Mutating a minibinder against a Paraburkholderia unamae toxin

The target was a toxin from Paraburkholderia unamae, or possibly one domain of it. Its binding site was mostly helical, combining a stretch near the N-terminus with the long C-terminal helix.

Target sequence: MDASFVELSLFRVRRPDYLDDEEYRALQNELLVNPAKGDVIKHSGGLRKLRCKDSRRQKGKRGGLRVIYYYYWVGGTQFWMFYIYAKDEMDDLTSHEAKALGVMLDAEIERRIAK

The starting design, a 94-residue minibinder: SEEERLREIEERVIKKLKEAEEKGIITKEQLEALIELAKQIFSIIIEAYRNGEKLSLKDVAKEVKKLAKSIADEKHRNEIYQIGLEYILMPLAQ

Structure prediction before any mutation:
């Protein structure tokens, strides 16, 4: 499957704090195998939350990392990488946080459609 | 106080933007525009609070879009708008 990963600025600045390049490549391969693996986030406009292992702190998927992404298949397969956080550093996303991510998603969609 | 909380959020936003520039994720030119954007947005949010108003996330996004048009030229305003949303909205929602 040919696909691309589009990383938002905030994801790019945060990702190295959680996943090194090799771990991030493994995450990308996991998404290539199953693009819909992440759960759809309520109130976000279609963003998905993927649970992954926090190898740095030896935590399983329940206590590990969360990666927020959008699976965009129009004109080809793209993964838009929005945000990353550790479960033990942050509570589950609130409705308000999900709406914030949804506003960001709408802006990204608008930019790609805009002439 | 709410005003103190908003000023603390503004400081964190600017610090994260500087980190992004140091890491080469945004340019120095983008950083300058985004710092100006952040300062003006938080001024607007604080003034609204002083007048008894609470801006929604969508209200804030509209203001970010208007400011990006004012601060950046036609070629760069969409990117400044999007990066501004990324760095401003999540801390406000938290």
């Amino acid at each position: 499957m040919d696909a691309s990963f589009v990383e938002l600025s905030l994801f790019r600045v945060r990702r190295p704090d959680y996943l090194d390049d090799e771990e991030y490549r493994a995450l990308q391969n996991e998404l290539l195998v199953n693009p819909a693996k992440g759960d759809v986030i309520k109130h976000s406009g279609g963003l998905r939350k993927l649970r992954c292992k926090d190898s740095r702190r030896q935590k399983g998927k329940r206590g590990g990392l969360r990666v927020i992404y959008y699976y965009y298949w129009v004109g080809g397969t793209q993964f838009w990488m929005f945000y990353i956080y550790a479960k033990d550093e942050m509570d589950d996303l609130t409705s308000h946080e999900a709406k914030a991510l949804g506003v960001m998603l709408d802006a990204e969609i608008e930019r790609r459609i805009a002439k | 106080s709410e005003e103190e909380r908003l000023r603390e959020i503004e400081e964190r936003v600017i610090k994260k933007l500087k980190e992004a520039e140091e890491k080469g994720i945004i340019t120095k030119e983008q950083l300058e525009a985004l710092i100006e954007l952040a300062k003006q947005i938080f001024s607007i949010i604080i003034e609204a609070y002083r007048n008894g108003e609470k801006l929604s996330l969508k209200d804030v996004a509209k203001e970010v879009k208007k400011l990006a048009k004012s601060i950046a030229d036609e070629k760069h305003r969409n990117e400044i708008y999007q990066i501004g949303l990324e760095y401003i909205l999540m801390p406000l929602a938290q």

Binder helix 4 lay against target Leu8 to Val13 and His96 to Arg111, with helices 1 and 3 on its flanks. Each trial mutated the best design so far, called the incumbent, and was judged against it. All structures and binding effects here were computed, and none was measured in an experiment.

1. L57N and L89W replaced two binder leucines: Leu57 in helix 3, which rested on target His96, Lys99 and Ala100, and Leu89 in helix 4, which touched target Val103. Computed binding went down sharply. The variant could not be placed reliably on the target. A polar asparagine may have weakened the packing, or the bulky tryptophan may have crowded it.

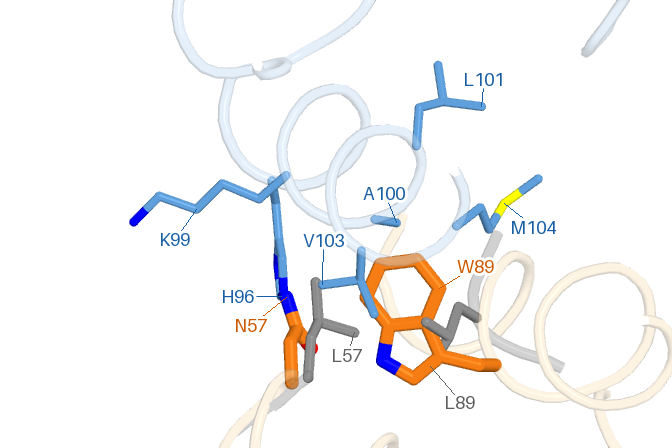
L89W and L57N laid onto the earlier pose near target His96, Lys99, Ala100 and Val103, with old side chains gray, new ones orange and target residues blue. Only one of the repeated predictions is pictured each time, with dashes for its possible hydrogen bonds; the description keeps to bonds found in a majority of the models.

2. K23F and K65H removed two binder lysines. Lys23 in helix 1 had hydrogen-bonded to the backbone of target Val13, and Lys65 in helix 3 had formed a salt bridge with target Glu110. The pair was expected to reduce affinity greatly. Phe23 leaned on Val13, but His65 made no lasting contact. Histidine is mostly uncharged, so the lost salt bridge was a plausible contributor.

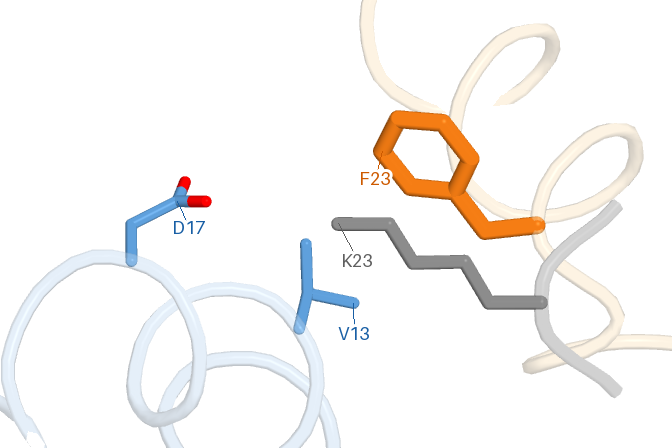
K23F beside target Val13 and Asp17.

3. I25Y changed a binder loop residue lying against target Ser9, Arg12 and Val13. With it, Y87S changed a helix 4 tyrosine that hydrogen-bonded to Ser9 and covered target Leu10 and Val13. The predicted effect was strongly negative, and no dependable bound arrangement emerged. Serine probably could not replace the ring's packing surface, though the larger loop residue may also have interfered.

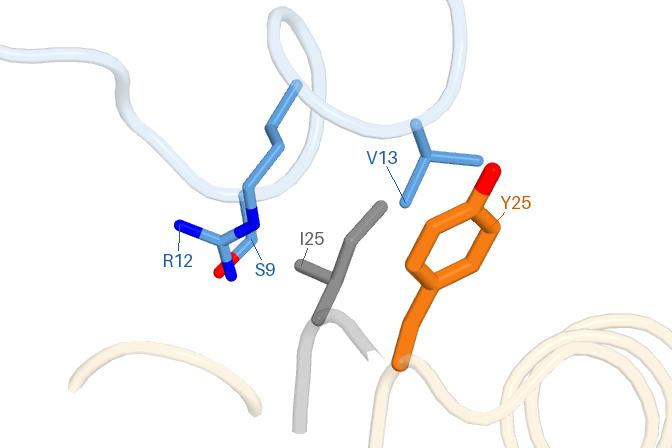
I25Y with target Ser9, Arg12 and Val13.

4. L57Q altered the leucine facing target His96, Lys99 and Ala100. Alongside it, E86I replaced a helix 4 glutamate that touched target Leu8, Ser9 and Met104 and hydrogen-bonded to the backbone of Ser9 and Leu10. This variant was predicted to bind far worse. Its position on the target was uncertain. Added polarity at 57 was one possible cause, and a poorly fitting branched side chain at 86 another.

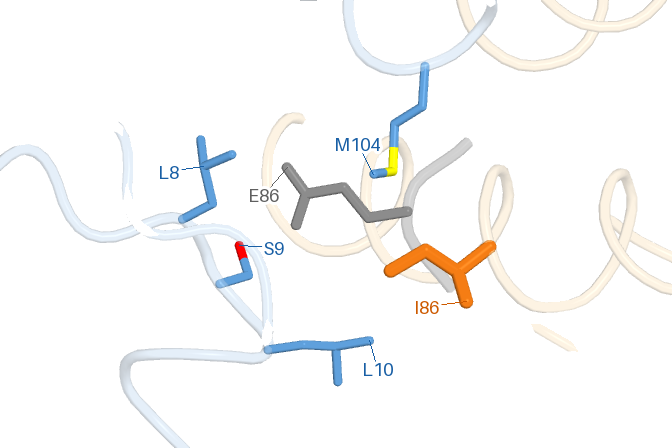
E86I among target Leu8, Ser9, Leu10 and Met104.

5. L57I and L89Y returned to the binder leucines that met the target's C-terminal helix around Ala100 and Val103. The combination was predicted to be severely damaging, and it gave no trustworthy complex. Isoleucine preserved hydrophobicity, which suggested a problem with its branching or with the size and hydroxyl group of tyrosine.

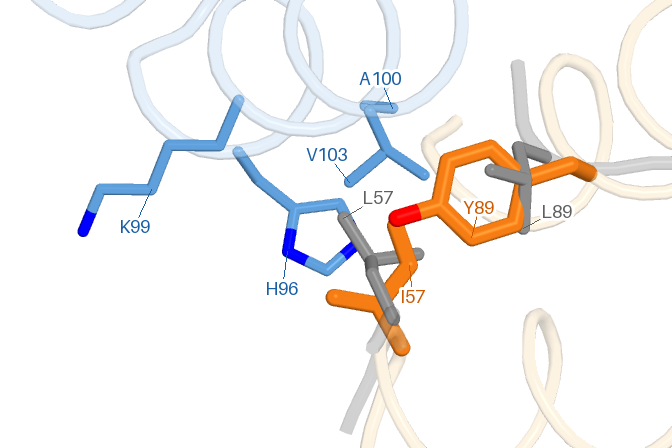
L57I and L89Y with target His96, Lys99, Ala100 and Val103.

6. E19K reversed the charge of binder Glu19 in helix 1, which touched target Val13 and sat near the like-charged Asp17. I26T changed a loop residue that only grazed target Ser9. Computed binding stayed about level, and the incumbent was kept. Neither new side chain held a steady contact, so any relief of repulsion may have been offset by lost packing.

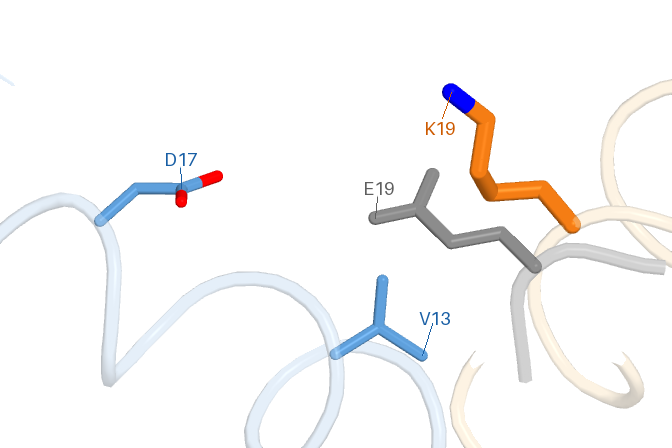
E19K near target Val13 and Asp17.

7. L85Y and L89V both fell in binder helix 4, where Leu85 brushed target Met104 and Ala107 and Leu89 met target Val103. Predicted affinity fell steeply, and the binding geometry was left unresolved. Every replacement of Leu89 had now accompanied a large loss, hinting that leucine fitted especially well, although each had come with a second mutation.

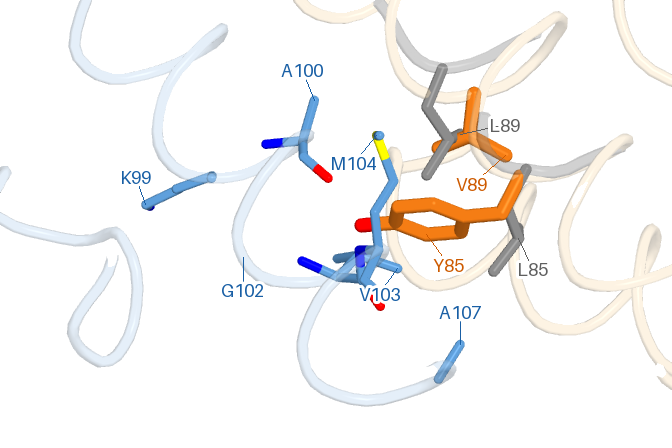
L85Y and L89V laid onto the earlier pose near target Ala100, Val103, Met104 and Ala107.

8. I26V and L85T shortened two lightly engaged binder residues, one near target Ser9 and the other near target Met104 and Ala107. The predicted effect was negative. Thr85 settled against Met104 and some packing appeared elsewhere, but binder Gln82 no longer packed against Ala107. The contacts gave no clear explanation, though threonine's weak preference for helices may have mattered.

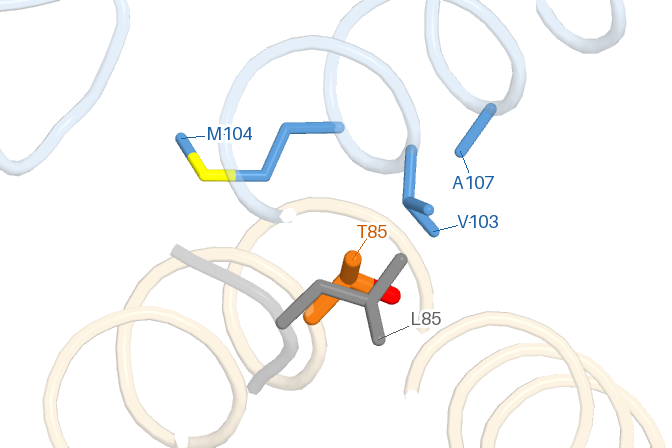
L85T facing target Val103, Met104 and Ala107.

9. Y87L removed the binder ring that engaged target Ser9, Leu10 and Val13, while M90W enlarged a helix 4 residue lying on target Tyr83, Glu97 and Leu101. Together they were expected to reduce affinity. Trp90 kept those neighbors, reached target Leu10 and Leu93 and hydrogen-bonded to Tyr83, whereas Leu87 scarcely reached Leu10. Losing the tyrosine may have outweighed anything the tryptophan added.

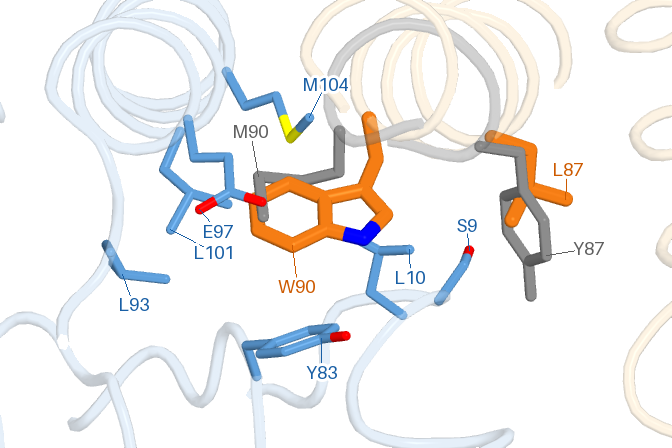
M90W and Y87L with target Ser9, Leu10, Tyr83, Leu93, Glu97 and Leu101.

10. E19D shortened the binder acid near target Val13 and Asp17, and I25E put an acid in place of the loop isoleucine on target Ser9, Arg12 and Val13. The mutations were predicted to be tolerated without gain, and were not retained. Glu25 formed a salt bridge with Arg12, but binder Lys23 and Tyr87 lost their hydrogen bonds to the target backbone, perhaps cancelling the benefit.

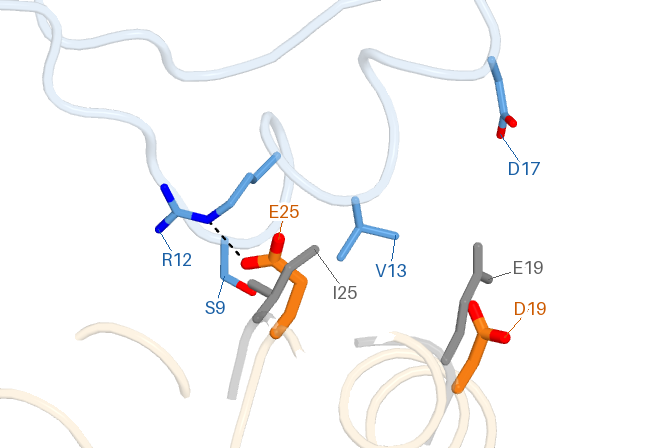
I25E and E19D beside target Ser9, Arg12, Val13 and Asp17.

11. K23R changed the lysine bonded to the backbone of target Val13. Q82L changed a helix 4 glutamine that hydrogen-bonded to the backbone of target Ala107 and lay against Ala107 and Arg111. Expected affinity hardly moved, so the incumbent stayed. Arg23 kept its backbone bond and added a salt bridge to target Asp17, while Leu82 touched target Ala107, Glu108 and Arg111 without a hydrogen bond. Gain and loss may have balanced.

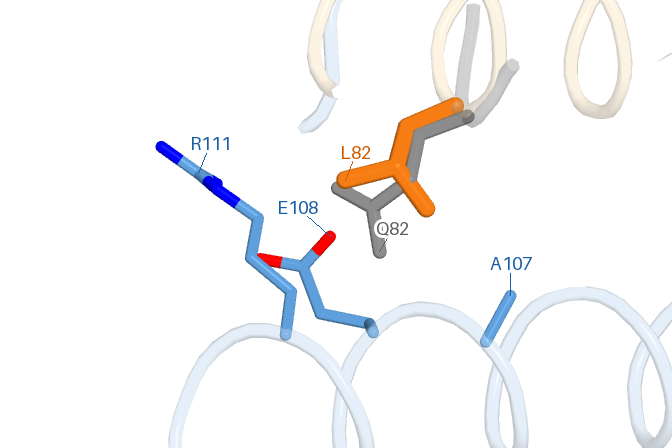
Q82L with target Ala107, Glu108 and Arg111.

12. E19K, at the binder position touching target Val13, was paired with A93Y, which enlarged a helix 4 alanine next to target His96 and Glu97. Computed binding dropped a long way. Lys19 again found no stable partner, and Tyr93 touched His96 but not Glu97. Because E19K had been tolerated in trial 6, the bulk at 93 was the likelier cause.

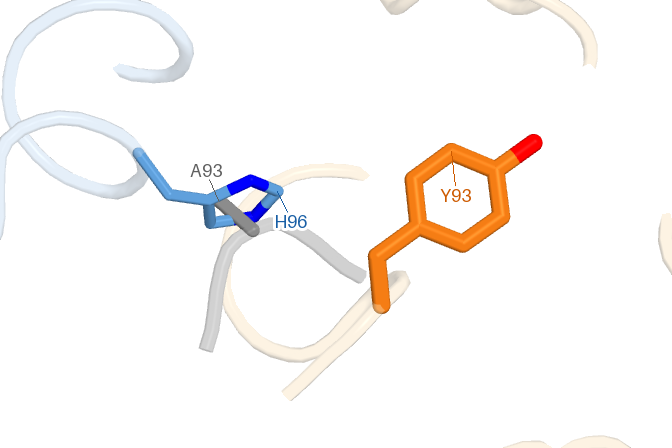
A93Y beside target His96, with the old binder laid onto the new pose.

13. A61Q lengthened a helix 3 residue that just reached target Val103, and E86M replaced the binder glutamate bonded to the backbone of target Ser9 and Leu10. The resulting design was predicted to bind much worse. With no credible placement to inspect, the cause remained open: glutamine may have lacked room, or methionine may have offered too little in exchange for the hydrogen bonds.

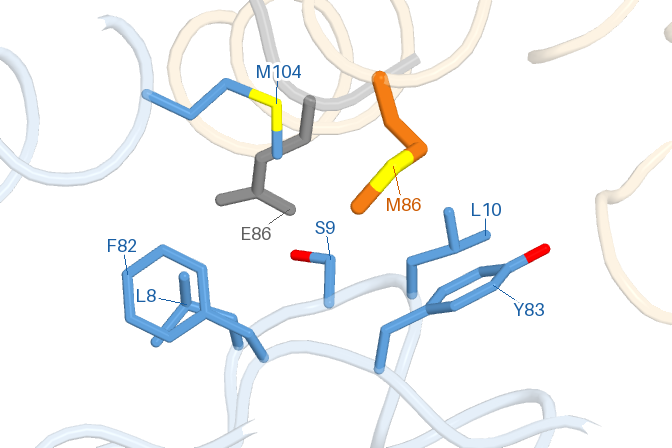
E86M among target Leu8, Ser9, Leu10, Phe82, Tyr83 and Met104.

14. Q82E and E86F changed neighboring turns of binder helix 4, where Gln82 had faced target Ala107 and Arg111, and Glu86 had engaged target Leu8 to Leu10 and Met104. The pair was expected to enhance affinity, and this design became the incumbent. The binder shifted. Glu82 now touched Leu8, hydrogen-bonded to the backbone and side chain of Ser9 and formed a salt bridge with Arg111, despite lying near target Glu108. Phe86 nestled against target Leu10, Tyr83 and Met104. Binder Glu79 paired with target Arg12, while binder Lys23 and Ile25 lost contacts. The acid at 82 seemed to take over the polar role of Glu86, freeing 86 to fill a hydrophobic patch, though neither mutation was tested alone.

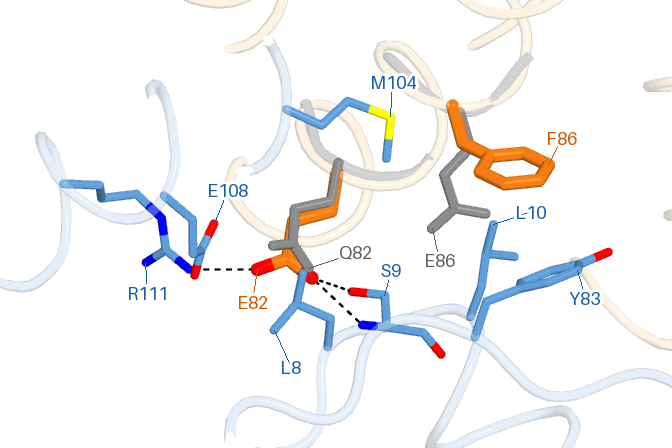
Q82E and E86F with target Leu8, Ser9, Leu10, Tyr83, Met104, Glu108 and Arg111, the old binder laid onto the new pose.

15. E82G removed the binder side chain linking target Ser9 and Arg111, and A93Q enlarged the alanine beside target His96. The predicted effect was heavily negative, with no well-defined complex. Glycine could supply none of the glutamate's side-chain bonds and tends to loosen helices. Enlarging 93 had also accompanied a large loss in trial 12, so either mutation could have been responsible.

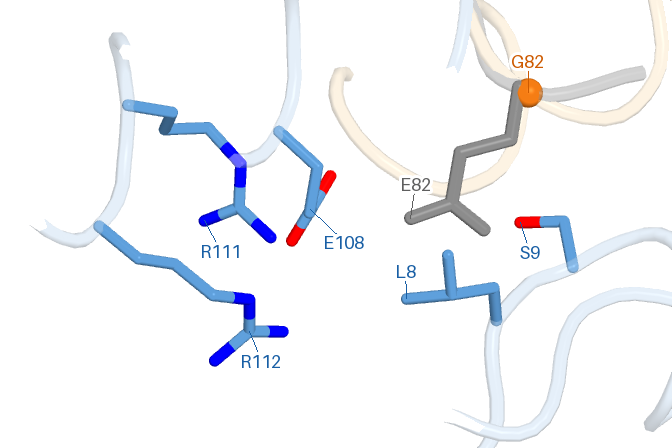
E82G near target Leu8, Ser9, Glu108, Arg111 and Arg112.

16. K23E in helix 1 and A72P in a loop changed binder residues that had no persistent target contact in the incumbent. Computed binding went up, and both were carried forward. Neither new residue engaged the target, but binder Lys65 gained a salt bridge to target Glu110, as in the starting design, and binder Asn78 hydrogen-bonded to target Arg111. The effect was presumably indirect, perhaps through a stiffer loop or a changed charge balance.

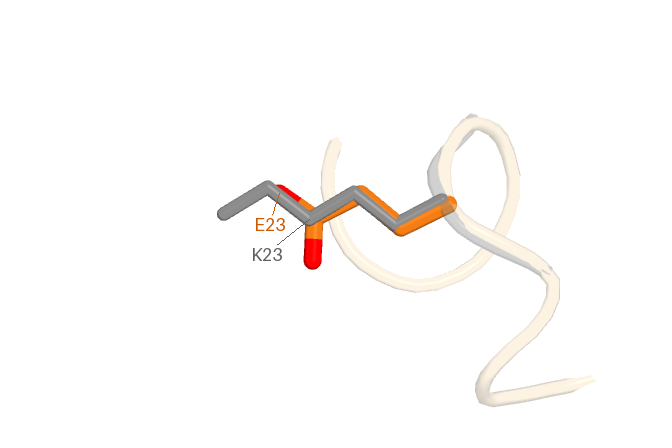
K23E, with no target residue close enough to be drawn.

17. E36K in helix 2 and A68L in helix 3 also altered binder positions without a steady hold on the target. They were predicted to be roughly neutral, and the incumbent remained. Both new side chains stayed unengaged, and packing elsewhere was merely rearranged around target Ala107 and Arg111, which probably explained the lack of effect.

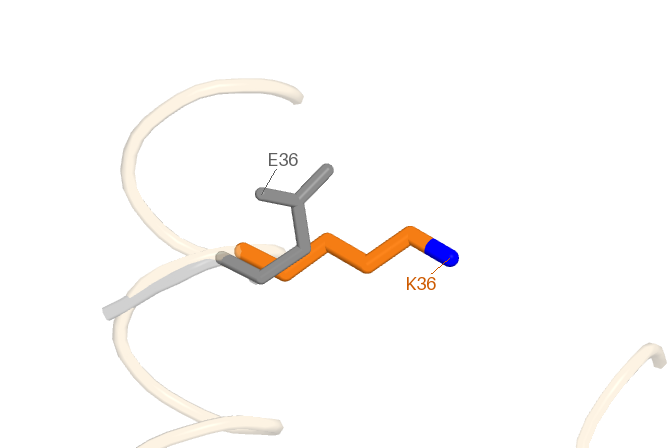
E36K, with no target residue within drawing range.

The best design came from trial 16 and carried K23E, A72P, Q82E and E86F. It was predicted to bind far better than the starting design, and its interface was modelled with confidence.

Final sequence: SEEERLREIEERVIKKLKEAEEEGIITKEQLEALIELAKQIFSIIIEAYRNGEKLSLKDVAKEVKKLAKSIPDEKHRNEIYEIGLFYILMPLAQ

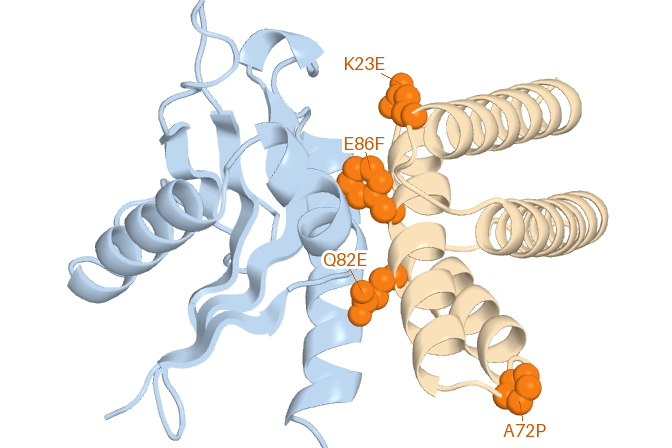
The whole final complex, with the target pale blue, the binder pale orange and side chains that differ from the start as orange spheres.

Against this target, the predictions favored an interface carried by binder helix 4, with a polar end and a hydrophobic stretch. At the polar end, an acid at 82 joined target Ser9, Arg111 and Arg112, supported by binder Glu79 on Arg12 and Asn78 on Arg111. An aromatic ring at 86, introduced together with that acid, covered target Leu10, Tyr83 and Met104. Around it, binder Ile83 and Tyr87 met Leu10, Leu85 met Met104, Leu89 met Val103 and Met90 met Leu101. Helix 3 contributed Leu57 against target Ala100 and a positive charge at 65 for target Glu110.

The predictions disfavored variants that replaced binder Leu57, Lys65, Leu85, Tyr87 or Leu89, enlarged Ala93 or put glycine at 82, although all these lessons came from paired mutations. New salt bridges from binder positions 23 and 25 brought no net computed gain, whereas Glu23 and Pro72 were favored together without making steady contact with the target.